# Shaping a nanobody against a Tautonia nitrogen assimilation regulatory protein

The target is a nitrogen assimilation regulatory protein from Tautonia, or possibly one domain of it. Its site combines helices, loops and a little strand, with hydrophobic side chains set among aspartates and arginines.

Target sequence: MRTLLSDPEGADASSGNSPPFILLVDDDPTGRQAIACLLLDAGMRCVAVGSGDEALDLCGDRIPRLVITDLCMPGLDGRGLGLRLRARFPTLGLILITAESLDDSQLGELRHTFDDVQRKPVDCVRFLDRVCHLAD

Starting nanobody: QVQLQESGGGLVQPGGSLRLSCAASGFTFSLRLMRWYRQAPGEEREFVAFINLSGSIINYADSVKGRFTISRDNGKNTLYLQMNSLKPEDTAVYFCVALNLFYPGSWGQGTQVTVSS

Modelled complex:
């Protein structure tokens, strides 16, 4: 386990450096809120944005420890986002989640870019364990 | 708000066993990563054991591997540490921790374990 987890209460998150974060990307506000709430319940805060382009803009300013993105989004979709992020940040953890029915060949192809690909609704325990592992 | 209460510590002779419990409330225990830490007098806190949500990934410090066993019962909101073959070097206050990613975890008050002849 990496040492990203901090010491007990008393750490000052208001200091000059931005704390590490998870970036959640989903154009559907309901889906975005559901995943964000699941992460919060697990002690895992995130920054959530509604588009691939917003995600790229934010990564130009602050690099997240992990990106979780939906596949189907208007404009820059999750596949395109993943390819761009992998090209610029080769070690950045990338999780794709999708409601789309994908066969094993499609899922296998996506795993060339993404460290994990999961179908909605996610298995909460498996999903959260992967998030913690990859955000490490 | 997260509340953690450790119990099961005490005085034991070398080679003995203790089972620590950590009762959890105020959060969704089944969705939280958990660890045991310990702190001997004058020392920094030392990692002891980790268990993920499913129990499929478990890690131990080298100094306790093979002697200590971490487990969780999500139905009882309780984390356990079974400590066997105890040594004087295991003397410490033991803390359970509910982990948070990128910010401080939530710690219990600790339970004292003393191993001496």
């Amino acid at each position: 386990m990496r040492t990203l987890l901090s010491d007990p209460e008393g750490a000052d998150a208001s200091s000059g450096n931005s704390p590490p974060f998870i970036l959640l990307v989903d154009d559907d506000p309901t889906g975005r809120q559901a995943i964000a709430c699941l992460l919060l319940d697990a002690g895992m805060r995130c920054v959530a944005v509604g588009s691939g382009d917003e995600a790229l803009d934010l990564c130009g300013d602050r690099i997240p420890r992990l990106v979780i993105t939906d596949l189907c989004m208007p404009g820059l979709d999750g596949r395109g986002l993943g390819l761009r992020l992998r090209a610029r940040f080769p070690t950045l953890g990338l999780i794709l989640i999708t409601a789309e029915s994908l066969d094993d060949s499609q899922l296998g192809e996506l795993r060339h870019t993404f460290d994990d690909v999961q179908r909605k609704p996610v298995d909460c325990v498996r999903f959260l364990d992967r998030v913690c592992h990859l955000a490490d | 708000q997260v509340q953690l209460q450790e119990s099961g510590g005490g005085l034991v002779q070398p080679g003995g066993s203790l089972r620590l419990s950590c009762a959890a409330s105020g959060f969704t225990f089944s969705l939280r990563l958990m660890r045991w830490y310990r702190q001997a007098p004058g020392e920094e806190r030392e990692f002891v054991a980790f268990i993920n949500l499913s129990g499929s990934i478990i890690n131990y410090a080298d100094s306790v591997k093979g002697r200590f066993t971490i487990s969780r019962d999500n139905g009882k909101n309780t984390l356990y540490l079974q400590m066997n073959s105890l040594k004087p070097e295991d003397t410490a206050v033991y803390f359970c921790v509910a982990l948070n990613l990128f910010y401080p975890g939530s710690w219990g008050q600790g339970t004292q374990v003393t191993v001496s002849s």

All structures and effects on binding are computed, not measured, and may be mistaken. Numbering runs sequentially along each chain, without an antibody scheme. Each round makes substitutions in the incumbent, the best nanobody so far, within its binding loops CDR1, CDR2 and CDR3.

## Round 1: N100G

The binder's N100, in CDR3, only grazes target G43. What happens when it becomes glycine?

The variant ranks worse than the starting design, and its placement is uncertain. Glycine may loosen the loop, since so faint a contact explains little.

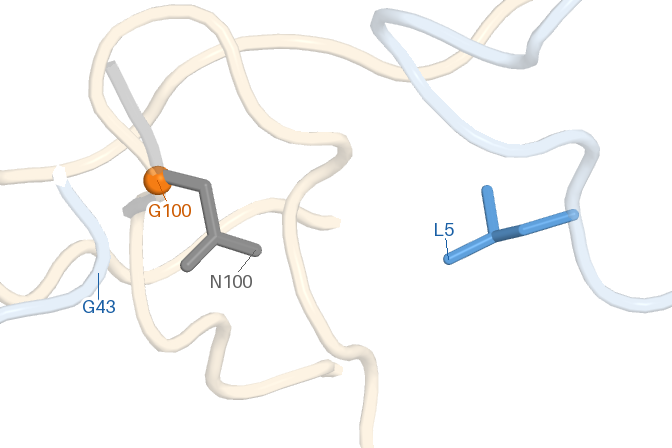
N100G near target L5 and G43, with the old side chain gray, the new residue orange and target residues blue. Here and below, any dashes link polar atoms that lie close in one sampled model; a bond that most other predictions lack is treated as absent in the text.

## Round 2: L33R and L53F

In CDR1, L33 rests on target C132. In CDR2, L53 lies against target V125, L128 and D129, its backbone hydrogen-bonded to D129. How do arginine and phenylalanine compare?

The pair is predicted to stabilize the complex and is carried forward. R33 stays on C132, while F53 loses the hydrogen bond but extends its packing to C132. Binder L31 gains target A42 and F102 gains I22 and A135, though a few contacts elsewhere lapse. The broad ring may cover the helix better, but neither substitution is tested alone.

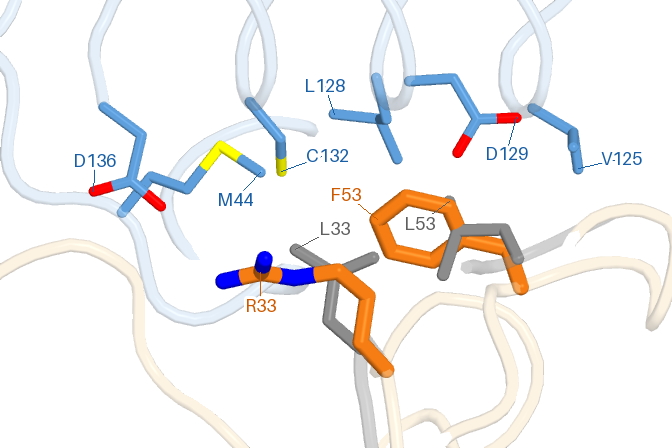
L33R and L53F beside target V125, L128, D129 and C132.

## Round 3: L99V and F102M

In CDR3, L99 brushes target A42, and F102 nestles among target P20, F21, I22, R65 and A135. What do valine and methionine do there?

They come out far behind in the prediction, with no reliable binding geometry. Flexible methionine may fill that pocket less well than a flat ring, though valine could also contribute.

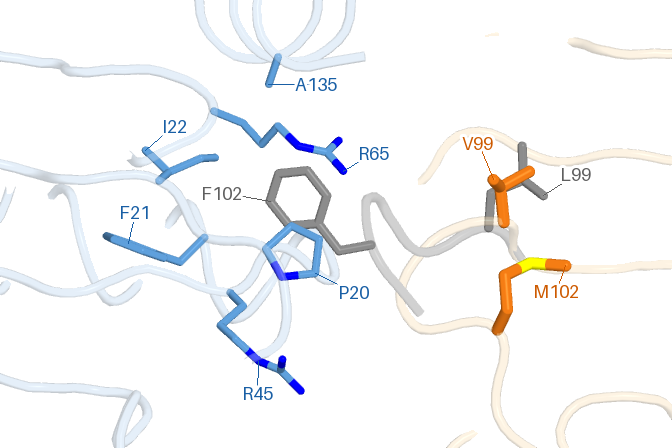
L99V and F102M on the earlier pose, near target P20, F21, I22 and R65.

## Round 4: F53N

The binder's F53 covers target V125, L128, D129 and C132. What if it becomes asparagine?

This is predicted to diminish binding. The nanobody shifts, N53 hydrogen-bonds to the V125 backbone, and binder S54 bonds to D129. The ring's packing disappears, and binder F102 loses target I22 and A135. New hydrogen bonds apparently cannot repay the lost hydrophobic cover.

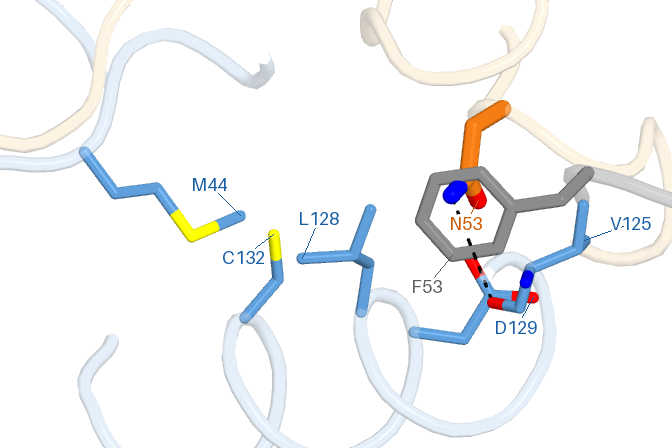
F53N facing target V125, L128, D129 and C132.

## Round 5: L31V, N52K and Y103L

L31 in CDR1 meets target L38, A42 and L128, N52 in CDR2 hydrogen-bonds to target D129, and Y103 in CDR3 skims target G43 and R45. How do valine, lysine and leucine fare?

Together they rank far worse, and no dependable pose emerges. Valine may be too short for its patch, and lysine may not reproduce asparagine's bond.

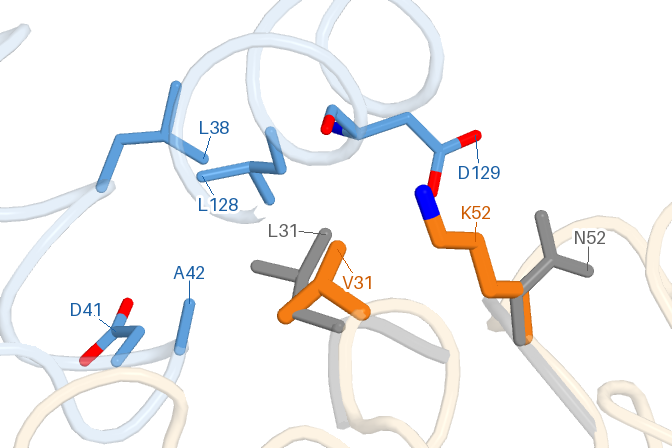
L31V and N52K on the earlier pose, near target L38, L128 and D129.

## Round 6: L31Q, R32L and F53L

Binder L31 and F53 share target L128, while R32 in CDR1 touches target A42 and hydrogen-bonds to the D41 backbone. What follows from glutamine at 31 and leucines at 32 and 53?

The set is predicted to destabilize the complex greatly, leaving its arrangement unclear. Plausibly, polar glutamine suits the greasy patch poorly, and leucine lacks arginine's hydrogen-bonding tip.

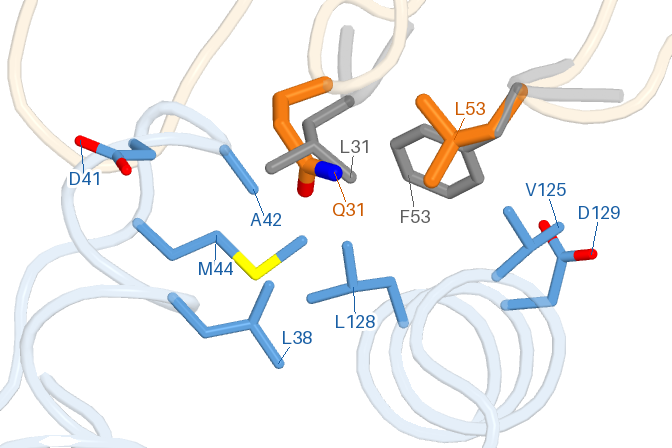
L31Q and F53L on the earlier pose, near target L38, V125 and L128.

## Round 7: L31R, R33M and S56D

Binder L31 sits on target L38, A42 and L128, R33 leans on C132, and S56 in CDR2 has no lasting partner. What about arginine, methionine and aspartate, respectively?

The prediction puts them far behind and cannot settle on a placement. A charge on the hydrophobic patch is one possible cause.

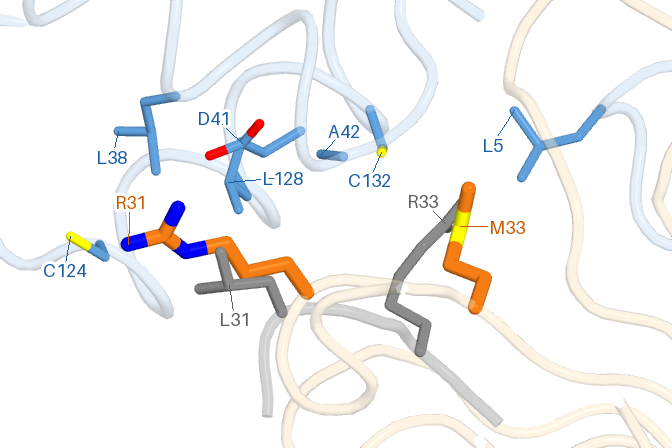
L31R and R33M with target L38, A42, L128 and C132.

## Round 8: R32Y, F53Y and F102L

Binder R32 bonds to the target's D41 backbone, F53 covers the helix around L128, and F102 fills the pocket by F21. How are two tyrosines and a leucine received?

Binding is predicted to diminish sharply, and the new contacts are uncertain. Three well-engaged side chains change together, so any could be responsible.

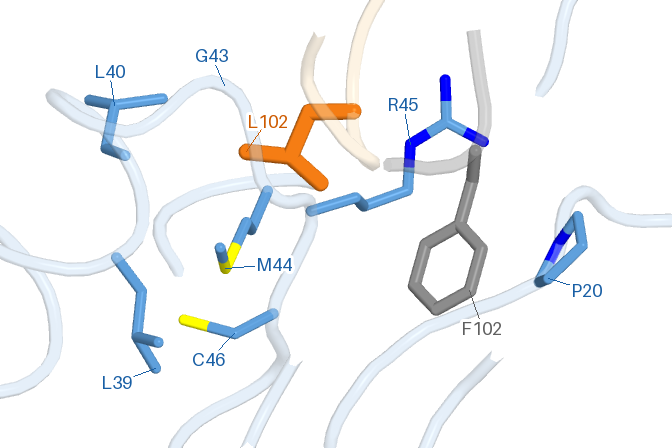
F102L on the earlier pose, near target P20, M44 and R45.

## Round 9: R33F and Y103R

Binder R33 contacts target C132, and Y103 lightly meets G43 and R45. What if 33 becomes phenylalanine and 103 arginine?

This variant ranks far worse, without a trustworthy pose. R103 might be repelled by target R45, while F33 removes a positive charge near an acidic helix.

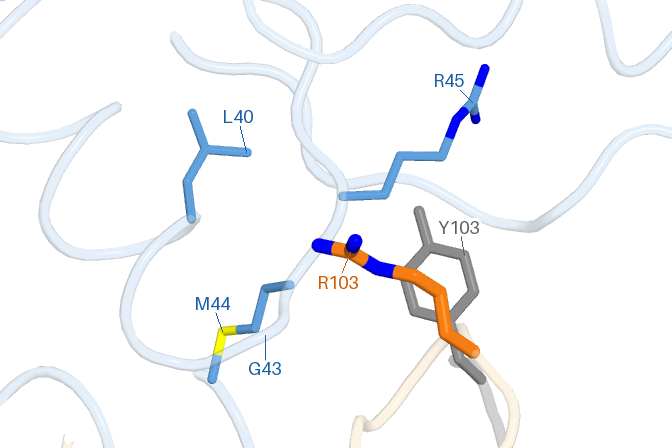
Y103R beside target G43, M44 and R45.

## Round 10: R33T, F53L and Y103R

Binder R33 and F53 both touch target C132, and Y103 lies at the edge of R45. What comes of threonine, leucine and arginine in their places?

They come out far behind in the prediction, with the docking unresolved. Smaller residues may leave the helix exposed, and charge repulsion at 103 remains possible.

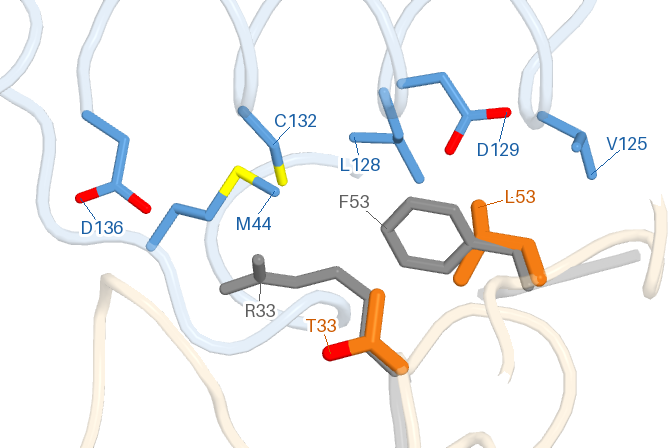
R33T and F53L on the earlier pose, near target L128, C132 and D136.

## Round 11: L101Y and Y103R

L101 in CDR3 pairs its backbone with target G43 and rests on M44, while Y103 brushes G43 and R45. How do tyrosine and arginine do?

A large destabilization of the complex is predicted, with no clear geometry. Tyrosine may crowd the backbone pairing. Y103R recurs in poorly ranked variants, but never alone.

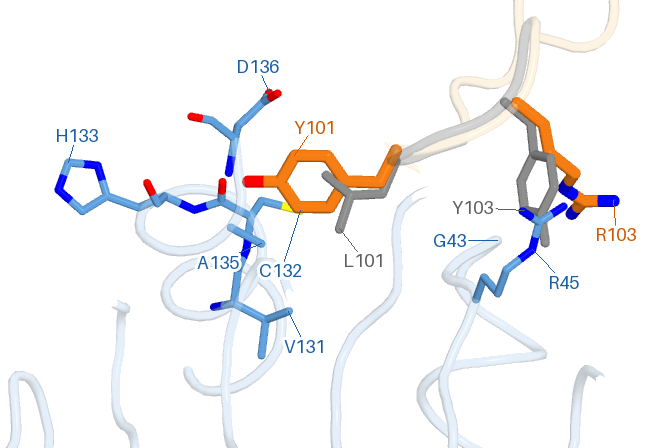
L101Y and Y103R on the earlier pose, near target G43, R45 and C132.

## Round 12: S30V

S30 in CDR1 makes no persistent contact with the target. What does valine change?

It ranks better and joins the incumbent. The pose shifts, yet V30 also lacks a steady partner, so its contacts do not explain the gain.

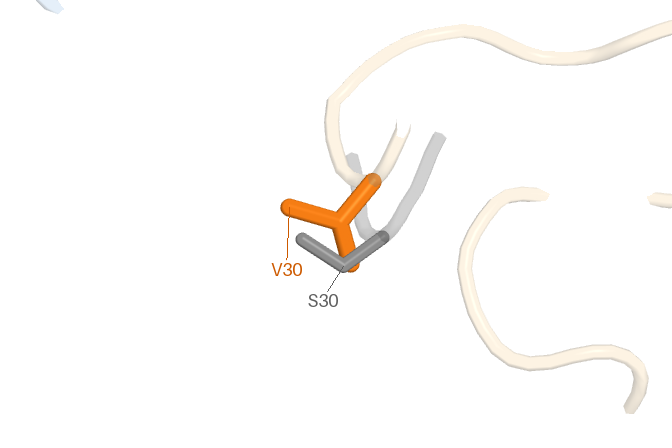
S30V, with no target residue close enough to draw.

## Round 13: N100G

In the new incumbent, N100 sits against target G43. How does glycine fare in this setting?

It comes out behind in the prediction. G100 only grazes target E9, A42 and G43, although binder L101 gains target I22. Lost packing or added flexibility may be the cost in this background.

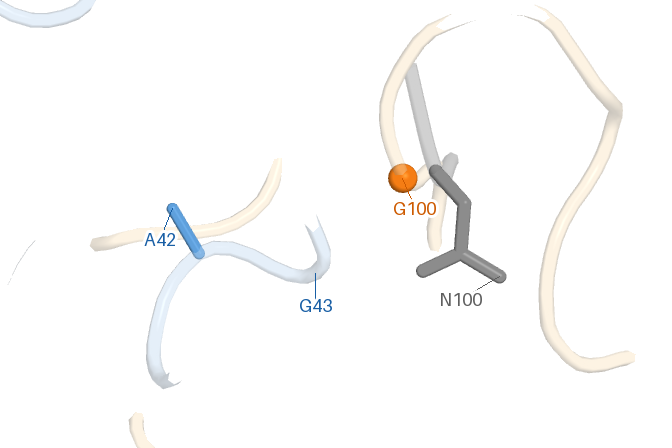
N100G beside target A42 and G43.

## Round 14: L31Q, R35F and Y103D

Binder L31 occupies the target's L38 patch. R35 in CDR1 now forms a salt bridge with target D7 and touches P8, while Y103 contacts target P19 and hydrogen-bonds to R45. What do glutamine, phenylalanine and aspartate bring?

They are predicted to diminish binding severely, and the nanobody cannot be placed reliably. Phenylalanine cannot keep the salt bridge, and lost hydrophobic surface at 31 and 103 may also matter.

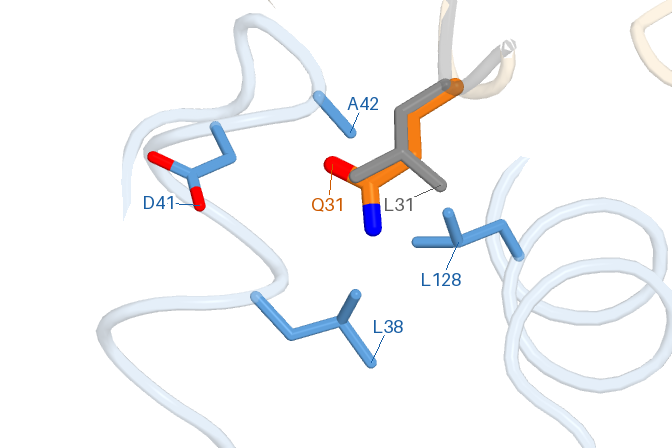
L31Q on the earlier pose, near target L38, A42 and L128.

## Round 15: L31Y, N100G and Y103L

Binder L31 touches target L38, A42 and L128, N100 meets G43, and Y103 engages P19 and R45. What happens with tyrosine, glycine and leucine?

The trio is predicted to boost binding greatly and becomes the incumbent. In a shifted pose, Y31 keeps leucine's partners and adds target D41, C124 and V125. G100 makes only glancing contact, and L103 lies along target G43, M44 and R45. Binder T28 gains a hydrogen bond to D41, V30 reaches V125, and L101 pairs its backbone with that of R45.

Y31's wider reach is a tempting explanation, but no variant isolates it. N100G ranks worse alone and Y103L appears in an earlier losing set, so context probably matters.

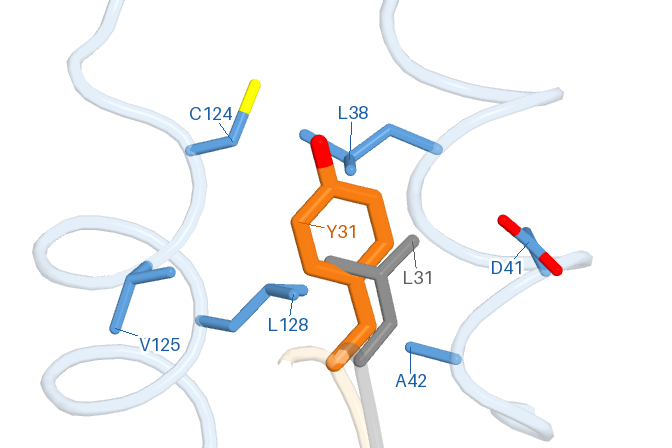
L31Y among target L38, D41, A42, C124, V125 and L128.

## Round 16: R33Y, F50Y and F102Y

Binder R33 touches target C132 and now forms a salt bridge with D136. F50 in CDR2 has no regular partner, and F102 occupies the pocket by target F21. What if each becomes tyrosine?

The result ranks far worse. Y33 keeps C132 but trades the salt bridge for a hydrogen bond to target D129. Y102 stays in its pocket and bonds to the A135 backbone, while Y50 brushes target R2. The nanobody moves, gaining contacts at target L4 and P8, but V30 loses target V125, Y31 loses D41 and F53 loses C132. These losses, with the salt bridge, may outweigh the new bonds.

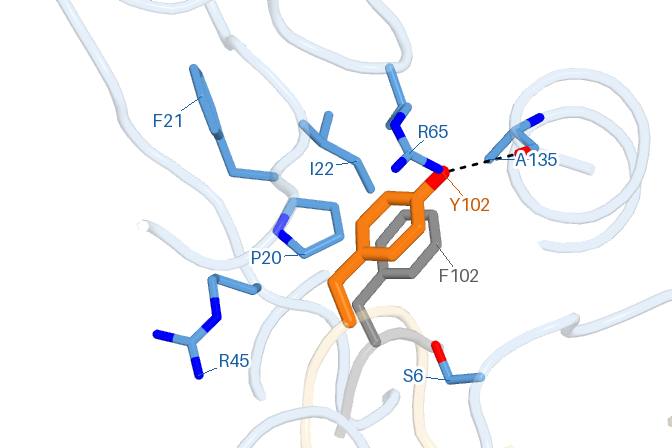
F102Y among target P20, F21, I22, R65 and A135.

## Round 17: F27H, R32K and F102L

F27 in CDR1 skims target D41, R32 hydrogen-bonds to the target backbone at D41 and A42, and F102 fills its pocket. How do histidine, lysine and leucine compare?

They fall far behind in the prediction, with no convincing pose. Lysine may not match arginine's spread of hydrogen-bond donors, and leucine may underfill the pocket.

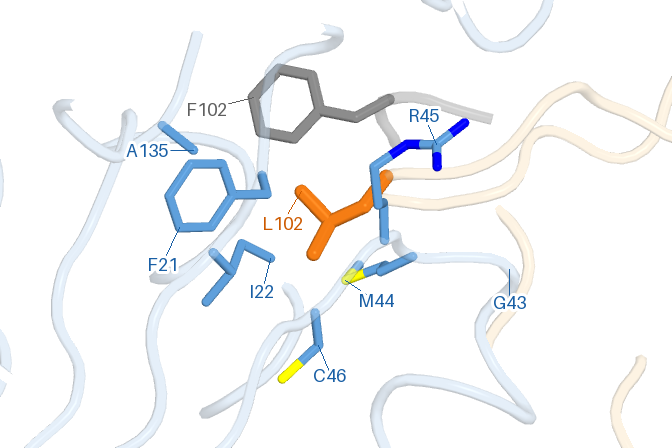
F102L on the earlier pose, near target F21, I22 and A135.

## What does this target want from a binder?

The best design, from round 15, carries S30V, L31Y, L33R, L53F, N100G and Y103L. It ranks far better than the start, and its interface is predicted with confidence.

Final nanobody: QVQLQESGGGLVQPGGSLRLSCAASGFTFVYRRMRWYRQAPGEEREFVAFINFSGSIINYADSVKGRFTISRDNGKNTLYLQMNSLKPEDTAVYFCVALGLFLPGSWGQGTQVTVSS

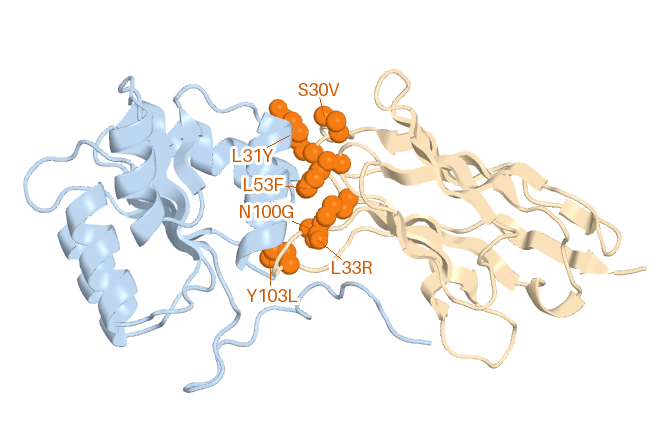
The whole final complex, with the target pale blue, the binder pale orange and side chains that differ from the start as orange spheres.

The predictions favor aromatic side chains on the hydrophobic patches: binder Y31 between target L38 and L128, F53 along the helix from V125 to C132, and F102 in the pocket by F21 and I22. Arginines flank this core, with binder R32 bonding to the target backbone at D41 and A42, and R33 pairing with D136. Leucines at binder 101 and 103 line target G43 to R45, where L101 adds backbone hydrogen bonds. Valine is preferred to serine at 30, for unclear reasons.

The predictions disfavor asparagine at 53 and glycine at 100 as a lone substitution. On the weaker evidence of combined substitutions, they also discourage shortening 31 or giving it glutamine or arginine, placing a charge at 103, and replacing R32, R33, L101 or F102. Extra hydrogen bonds are not favored when they come at the expense of packing against the helices.